The target was large ribosomal subunit protein uL29 from Myxococcota.

Target sequence: MKPEDIRGNTVEELAVLEGDLRRRLWKARFDNHTNQLDDTSTIQKLRRDLARVKTILTERRVEAANKE

Starting minibinder sequence: SKEEKLAALIKEVEKSLPKKQVDLIKEFIERFQAKQKEKGGKLSHDESMELVAEIMERADEKYEAEMVAALAAAAKILNQ

Here is the predicted structure of the unmutated complex.
């Protein structure tokens, strides 16, 4: 996913996306250990997307705290 | 035997994972065995992954790769 695609979501949508990406990463790792993962770059891609979502969530939570 | 393999797995993960994470692996083993008894057979890949996901929801994100590796190893032993 590109950063601009992620930033188009609300905080609530990003929280849901974070959970979904975490579960997809667990499944990709499990599939890799059972020799069922065809594309091993899937794990690195999911890690990158998850890191981007977490970074944006942190930025927005900090922004919200500063306005209060 | 399964018991010996599971004990060796636990001994190995205790070297690198905190007690909380090791306890989660032990819970996975117990729940996996309970589901096998209820079903009367091996768990499918999807059934195993469902239980993996339930355990991982409670795991420390810091140890996710190690935890999934341990759970996969345990599932393989239990489904032999």
């Amino acid at each position: 996913m590109k950063p601009e695609d992620i930033r188009g979501n609300t905080v609530e949508e990003l929280a849901v996306l974070e959970g979904d990406l975490r579960r997809r990463l667990w499944k990709a790792r499990f599939d890799n250990h059972t020799n069922q993962l065809d594309d091993t770059s899937t794990i690195q891609k999911l890690r990158r997307d998850l890191a981007r979502v977490k970074t944006i969530l942190t930025e927005r939570r900090v922004e919200a705290a500063n306005k209060e | 035997s399964k018991e010996e393999k599971l004990a060796a797995l636990i001994k190995e993960v205790e070297k690198s994972l905190p007690k909380k994470q090791v306890d989660l692996i032990k819970e996975f083993i117990e729940r996996f065995q309970a589901k096998q008894k209820e079903k009367g057979g091996k768990l499918s890949h999807d059934e195993s992954m469902e239980l993996v996901a339930e355990i991982m929801e409670r795991a420390d994100e810091k140890y996710e790769a190690e935890m999934v590796a341990a759970l996969a190893a345990a599932a393989k032993i239990l489904n032999q």

All structures and shifts in binding described here were predicted computationally, and none was confirmed by measurement.

## Mutant 1

A65E and A72V replaced two binder alanines, the first lying against the target's Arg29 and the second against its Phe30 and His33. Predicted binding was greatly reduced. Glu65 formed a salt bridge with Arg29 and Val72 kept its neighbours, but the binder's Val68 left Phe30 and its Ala69 left His33. Either larger side chain may have pushed helix 4 away.

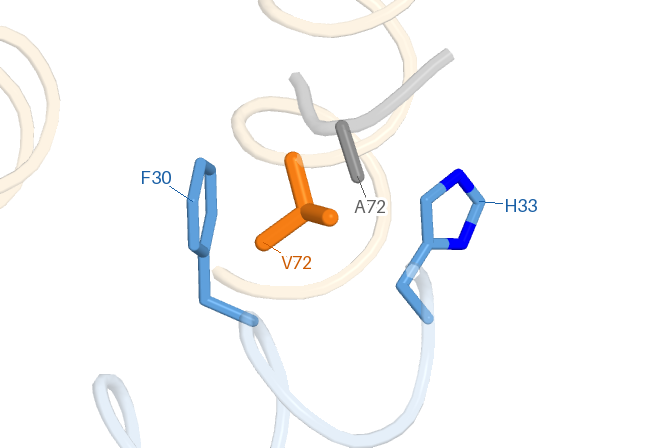
A72V beside target Phe30 and His33, with the old side chain gray, the new one orange and target residues blue. These views use one predicted model apiece and draw its polar contacts as dashes; the text goes by what most predictions agree on, which may be fewer bonds.

## Mutant 2

M49L changed a methionine resting on target Trp26, Lys27 and Phe30, while A72L enlarged the alanine by Phe30 and His33. The modelled interaction became much weaker. No reliable binding arrangement emerged, so contacts could not explain the loss.

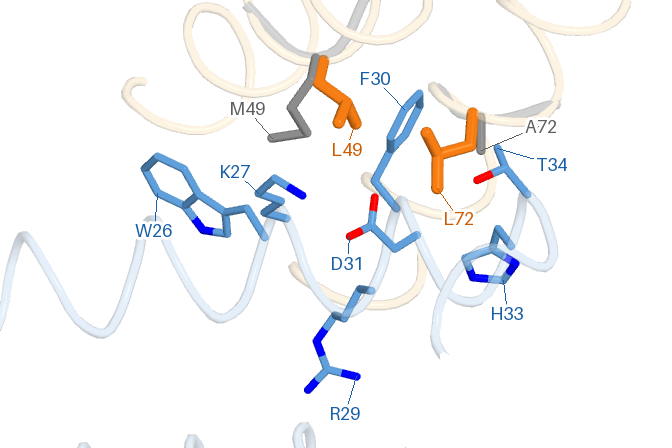
M49L and A72L overlaid on the earlier design's pose, near target Trp26, Lys27, Phe30 and His33.

## Mutant 3

V68I and A72L added bulk to helix 4, where Val68 touched target Trp26, Arg29 and Phe30, and Ala72 touched Phe30 and His33. Predicted binding fell sharply. The binder could not be placed with confidence, perhaps because this helix face had little spare room.

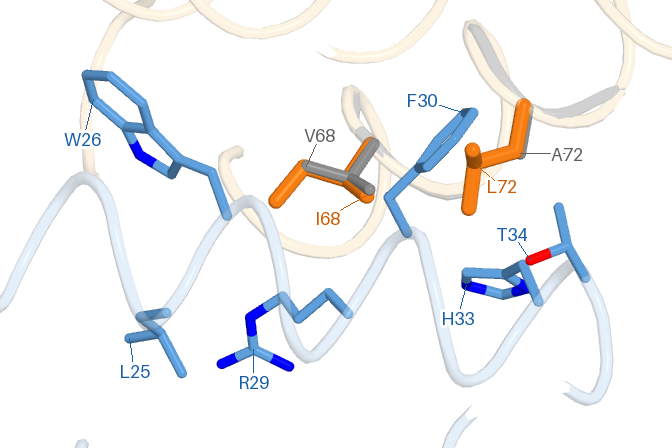
V68I and A72L overlaid on the earlier design's pose, near target Trp26, Arg29, Phe30 and His33.

## Mutant 4

V52F put a ring in place of the helix 3 valine that met target Phe30. The change reduced predicted binding. Phe52 also reached target Trp26, and binder Ala75 met Phe30, but binder Ala53, Ala65 and Val68 lost Trp26, Arg29 and Phe30, respectively. The ring probably made its contacts at the expense of the surrounding fit.

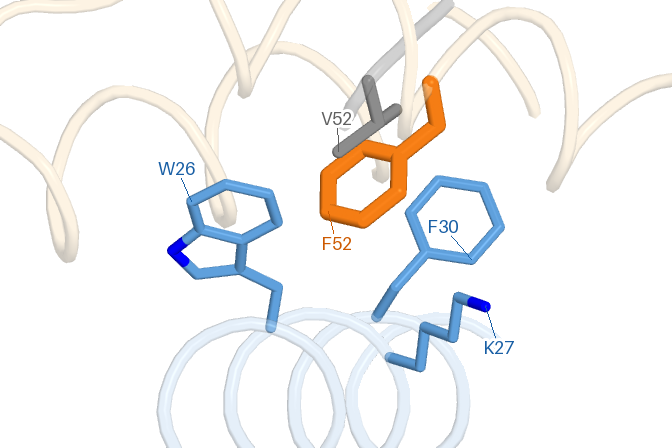
V52F with target Trp26, Lys27 and Phe30.

## Mutant 5

E64Q neutralized a helix 4 glutamate that formed a salt bridge with target Arg22 and lay against Trp26, hydrogen bonding to it. Predicted binding was essentially unchanged, and the change was not kept. Gln64 touched target Leu25 and Trp26 and hydrogen bonded to Arg29 and the Arg22 backbone, which may have offset the lost salt bridge.

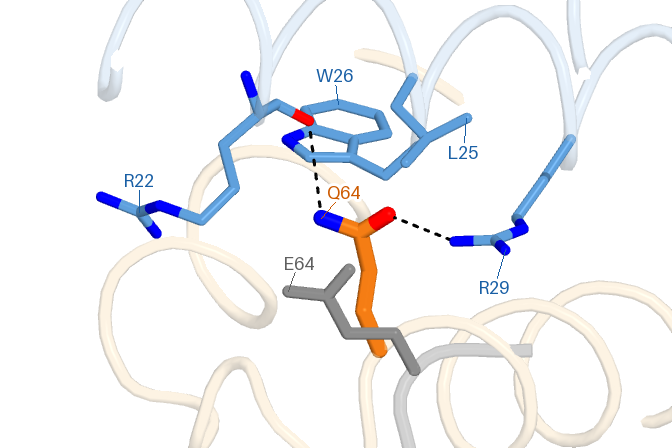
E64Q among target Arg22, Leu25, Trp26 and Arg29.

## Mutant 6

S48N and A53S altered helix 3, where Ser48 grazed target Phe30 and Ala53 sat against Trp26. The modelled interaction got weaker. Both new residues kept those contacts, while binder Met49 lost target Lys27. A hydroxyl may have suited the tryptophan surface poorly, but neither change was tested alone.

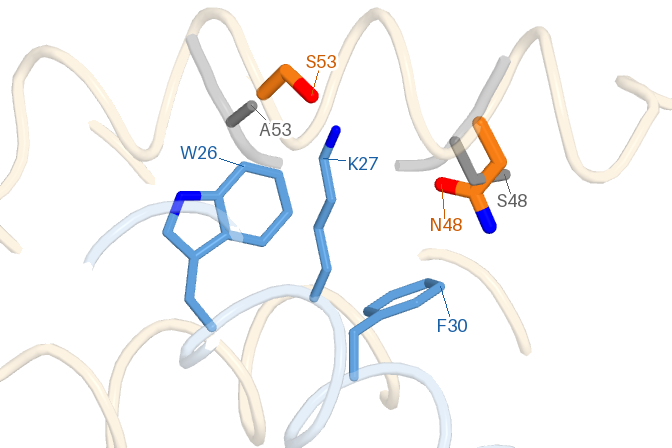
A53S and S48N near target Trp26, Lys27 and Phe30.

## Mutant 7

M56N and E57W replaced two residues touching target Trp26, one of which, Glu57, also paired with target Arg23. A large drop in predicted binding followed. The pose was uncertain, though giving up both a nonpolar contact and a salt bridge was a plausible cause.

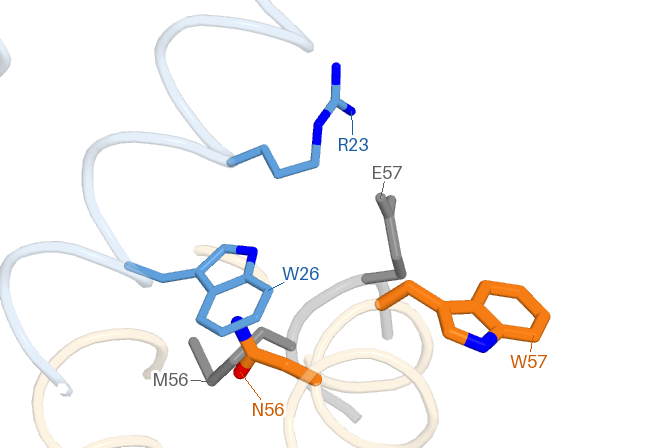
M56N and E57W with target Arg23 and Trp26.

## Mutant 8

E57V removed the same glutamate from target Arg23 and Trp26, and A72Q lengthened the side chain facing Phe30 and His33. The modelled interaction was far weaker. Without a dependable pose, lost charge at position 57 could not be separated from possible crowding at 72.

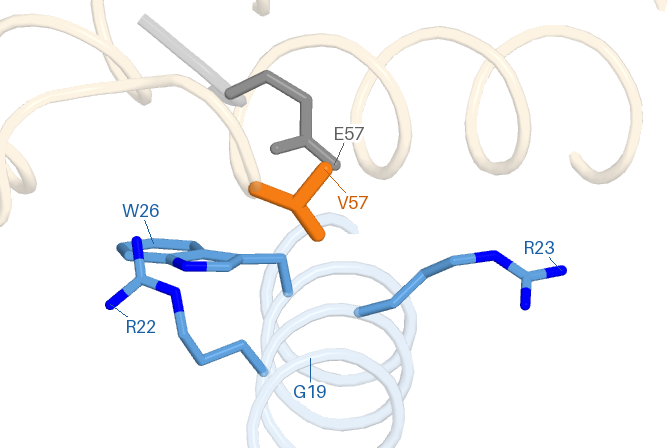
E57V near target Arg22, Arg23 and Trp26.

## Mutant 9

V68A trimmed the valine against target Trp26, Arg29 and Phe30, alongside A72Q at the contact with Phe30 and His33. Predicted binding was severely reduced, and again no trustworthy pose emerged. Every mutant that enlarged Ala72 had fared much worse, suggesting a tight space, although each carried a second change.

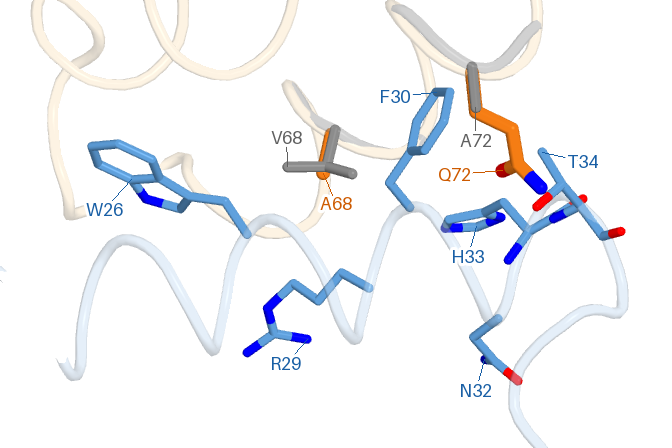
A72Q and V68A overlaid on the earlier design's pose, near target Trp26, Arg29, Phe30 and His33.

## Mutant 10

E61R reversed the charge of a loop glutamate paired with target Lys54, and V68L extended the valine touching Trp26, Arg29 and Phe30. Together they weakened the modelled interaction. Arg61 sat close to the similarly charged Lys54, and Leu68 missed Phe30. Binder Ala75 gained Phe30, while Ala65 lost Arg29. Repulsion, shifted packing or both could have been responsible.

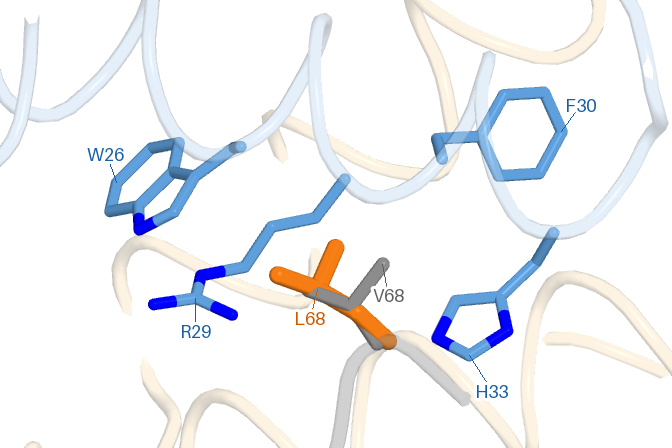
V68L among target Trp26, Arg29, Phe30 and His33.

## Mutant 11

E64Q, at the contact with target Arg22 and Trp26, was combined with A69N, at an alanine touching target His33. Predicted binding was reduced. Gln64 again hydrogen bonded to target Arg29 and the Arg22 backbone, and Asn69 added a hydrogen bond to His33. Since E64Q alone had been neutral, A69N was the likelier cause, perhaps because the new bond did not repay the cost of accommodating a larger, polar group.

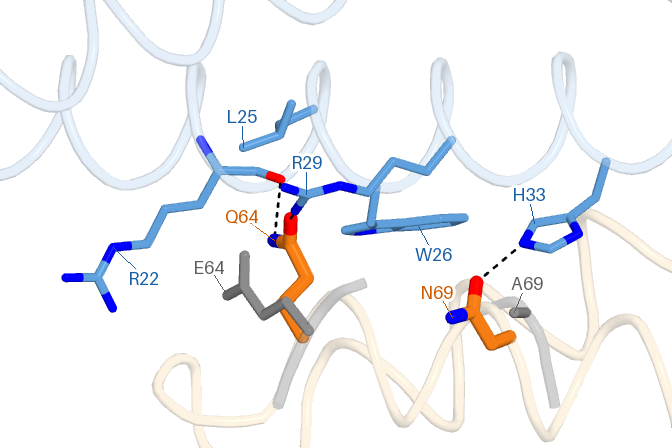
E64Q and A69N with target Arg22, Trp26, Arg29 and His33.

## Mutant 12

E38A replaced a helix 2 glutamate with no lasting target contact, and E64D shortened the one engaging target Arg22 and Trp26. Predicted binding improved, and this mutant replaced the starting sequence as the best design so far.

Ala38 made no stable contact either. Asp64 kept the Arg22 salt bridge but let go of Trp26, while the backbones of binder Met56 and Ala59 gained hydrogen bonds to Arg22. The shorter acid may have held the arginine where the backbone could reach it, though a contribution from E38A could not be excluded.

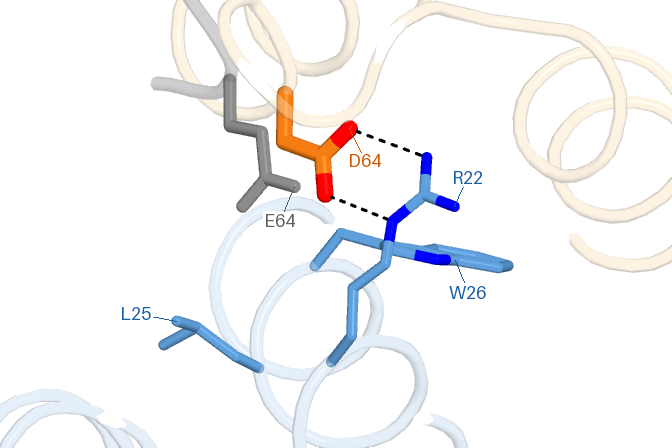
E64D beside target Arg22, Leu25 and Trp26.

## Mutant 13

M49F changed a methionine that, in the best design so far, touched target Lys27 and Phe30. The modelled interaction got stronger, and the change was carried forward with E38A and E64D.

Phe49 spanned target Trp26, Lys27 and Phe30. Binder Glu50 gained a salt bridge with target Arg23, and Trp26 lost binder Val52 but regained packing from Glu57 and a hydrogen bond with Asp64. A rigid ring probably suited this patch of aromatic side chains and the lysine's hydrocarbon stem better than flexible methionine did.

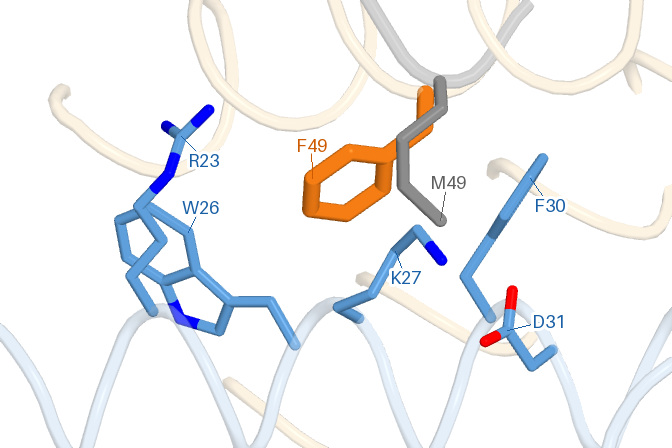
M49F with target Trp26, Lys27 and Phe30.

## Mutant 14

F49L removed the ring lying across target Trp26, Lys27 and Phe30, and A53I enlarged the alanine on Trp26. Predicted binding stayed about the same, so neither was kept. Leu49 lost Trp26, Ile53 held it, and binder Ser48 met Phe30. The bonds from binder Glu50 to target Arg23 and from binder Met56 to target Arg22 disappeared. Isoleucine's extra nonpolar surface may have compensated for the missing ring.

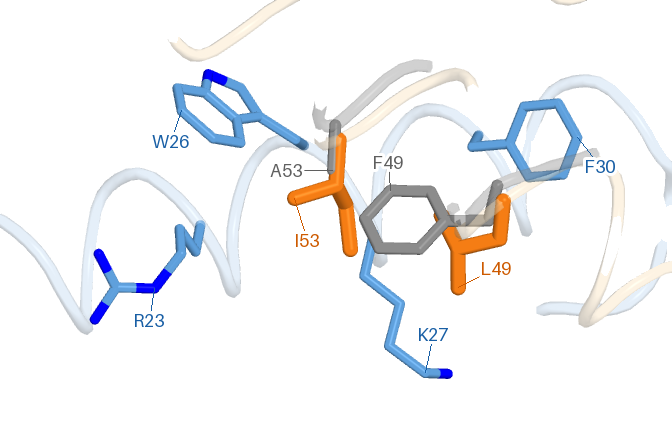
F49L and A53I near target Arg23, Trp26, Lys27 and Phe30.

## Mutant 15

V52F again replaced the valine on target Phe30, now with binder Phe49 one helical turn away. Predicted binding dropped steeply. Phe52 touched target Trp26 and Phe30, but binder Glu50, Ala53 and Met56 lost their links to target Arg23, Trp26 and Arg22, respectively. In both backgrounds, the ring appeared to wedge Ala53 off the tryptophan.

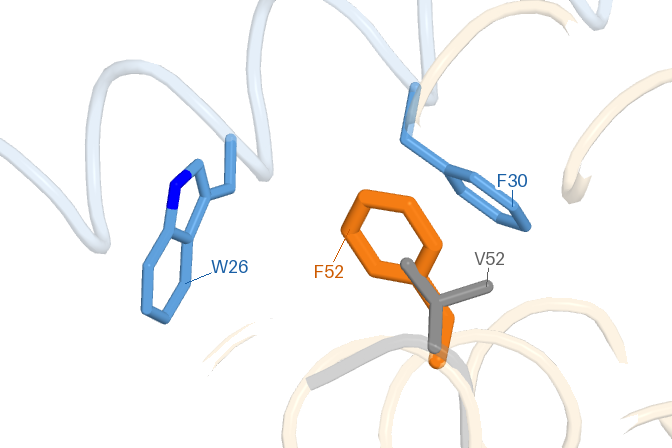
V52F beside target Trp26 and Phe30.

## Mutant 16

E50M and E57M replaced two helix 3 glutamates, the first paired with target Arg23 and the second resting on Trp26. The modelled interaction held roughly steady, and the changes were not retained. Met50 had no persistent contact, while Met57 stayed on Trp26. Either the salt bridge was worth little or methionine packing made up for it.

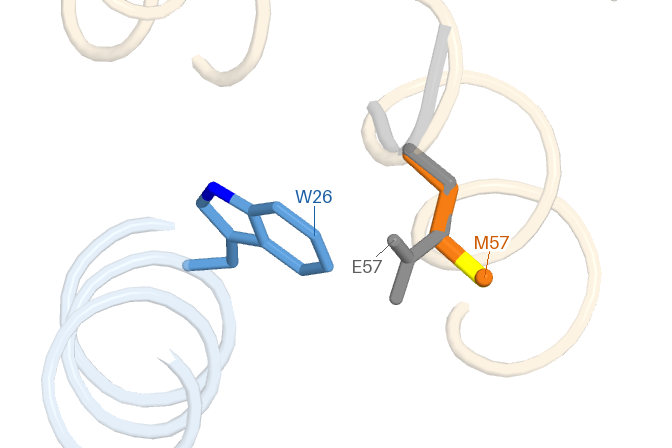
E57M next to target Trp26.

## Mutant 17

F49R swapped the ring on target Trp26, Lys27 and Phe30 for a long, positively charged side chain. The result was reduced predicted binding. Arg49 kept Lys27 and Phe30 and formed a salt bridge with target Asp31, and binder Ser48 gained Phe30. However, binder positions 49 and 53 both lost Trp26, and Glu50 lost target Arg23. The new ion pair apparently could not replace these contacts.

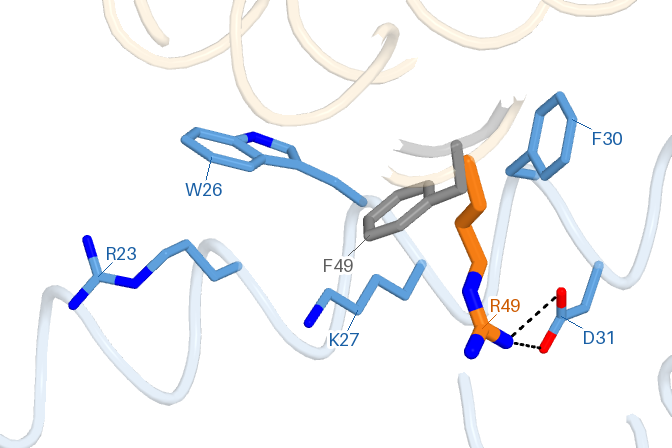
F49R among target Trp26, Lys27, Phe30 and Asp31.

## The resulting design

Mutant 13, carrying E38A, M49F and E64D, was the best overall, with a confidently modelled interface and predicted binding greatly improved over the start.

Final sequence: SKEEKLAALIKEVEKSLPKKQVDLIKEFIERFQAKQKAKGGKLSHDESFELVAEIMERADEKYDAEMVAALAAAAKILNQ

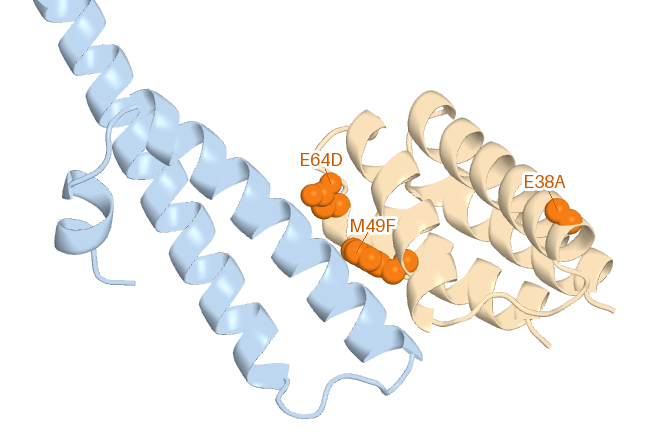
The final complex, with the target pale blue, the binder pale orange and side chains that differ from the start as orange spheres.

The predictions favored close nonpolar packing around the target's Trp26 and Phe30, supplied by the binder's Phe49, Val52, Ala53, Met56 and Val68. At position 49, phenylalanine did better than methionine or arginine, while leucine matched it when paired with Ile53. Small residues at binder positions 65, 69 and especially 72 seemed to let helix 4 sit against the target's Arg29, Phe30 and His33, though that evidence came from paired changes.

Around this core, the favored design paired binder Asp64 and nearby backbone with target Arg22, and binder Glu61 with target Lys54. Binder His45, never varied, hydrogen bonded to target Asp31, while binder positions 50 and 57 together tolerated methionine. The predictions argued against a ring at 52 and, less directly, against added bulk along helix 4, polar replacements at 53 or 56, and a positive charge at 61.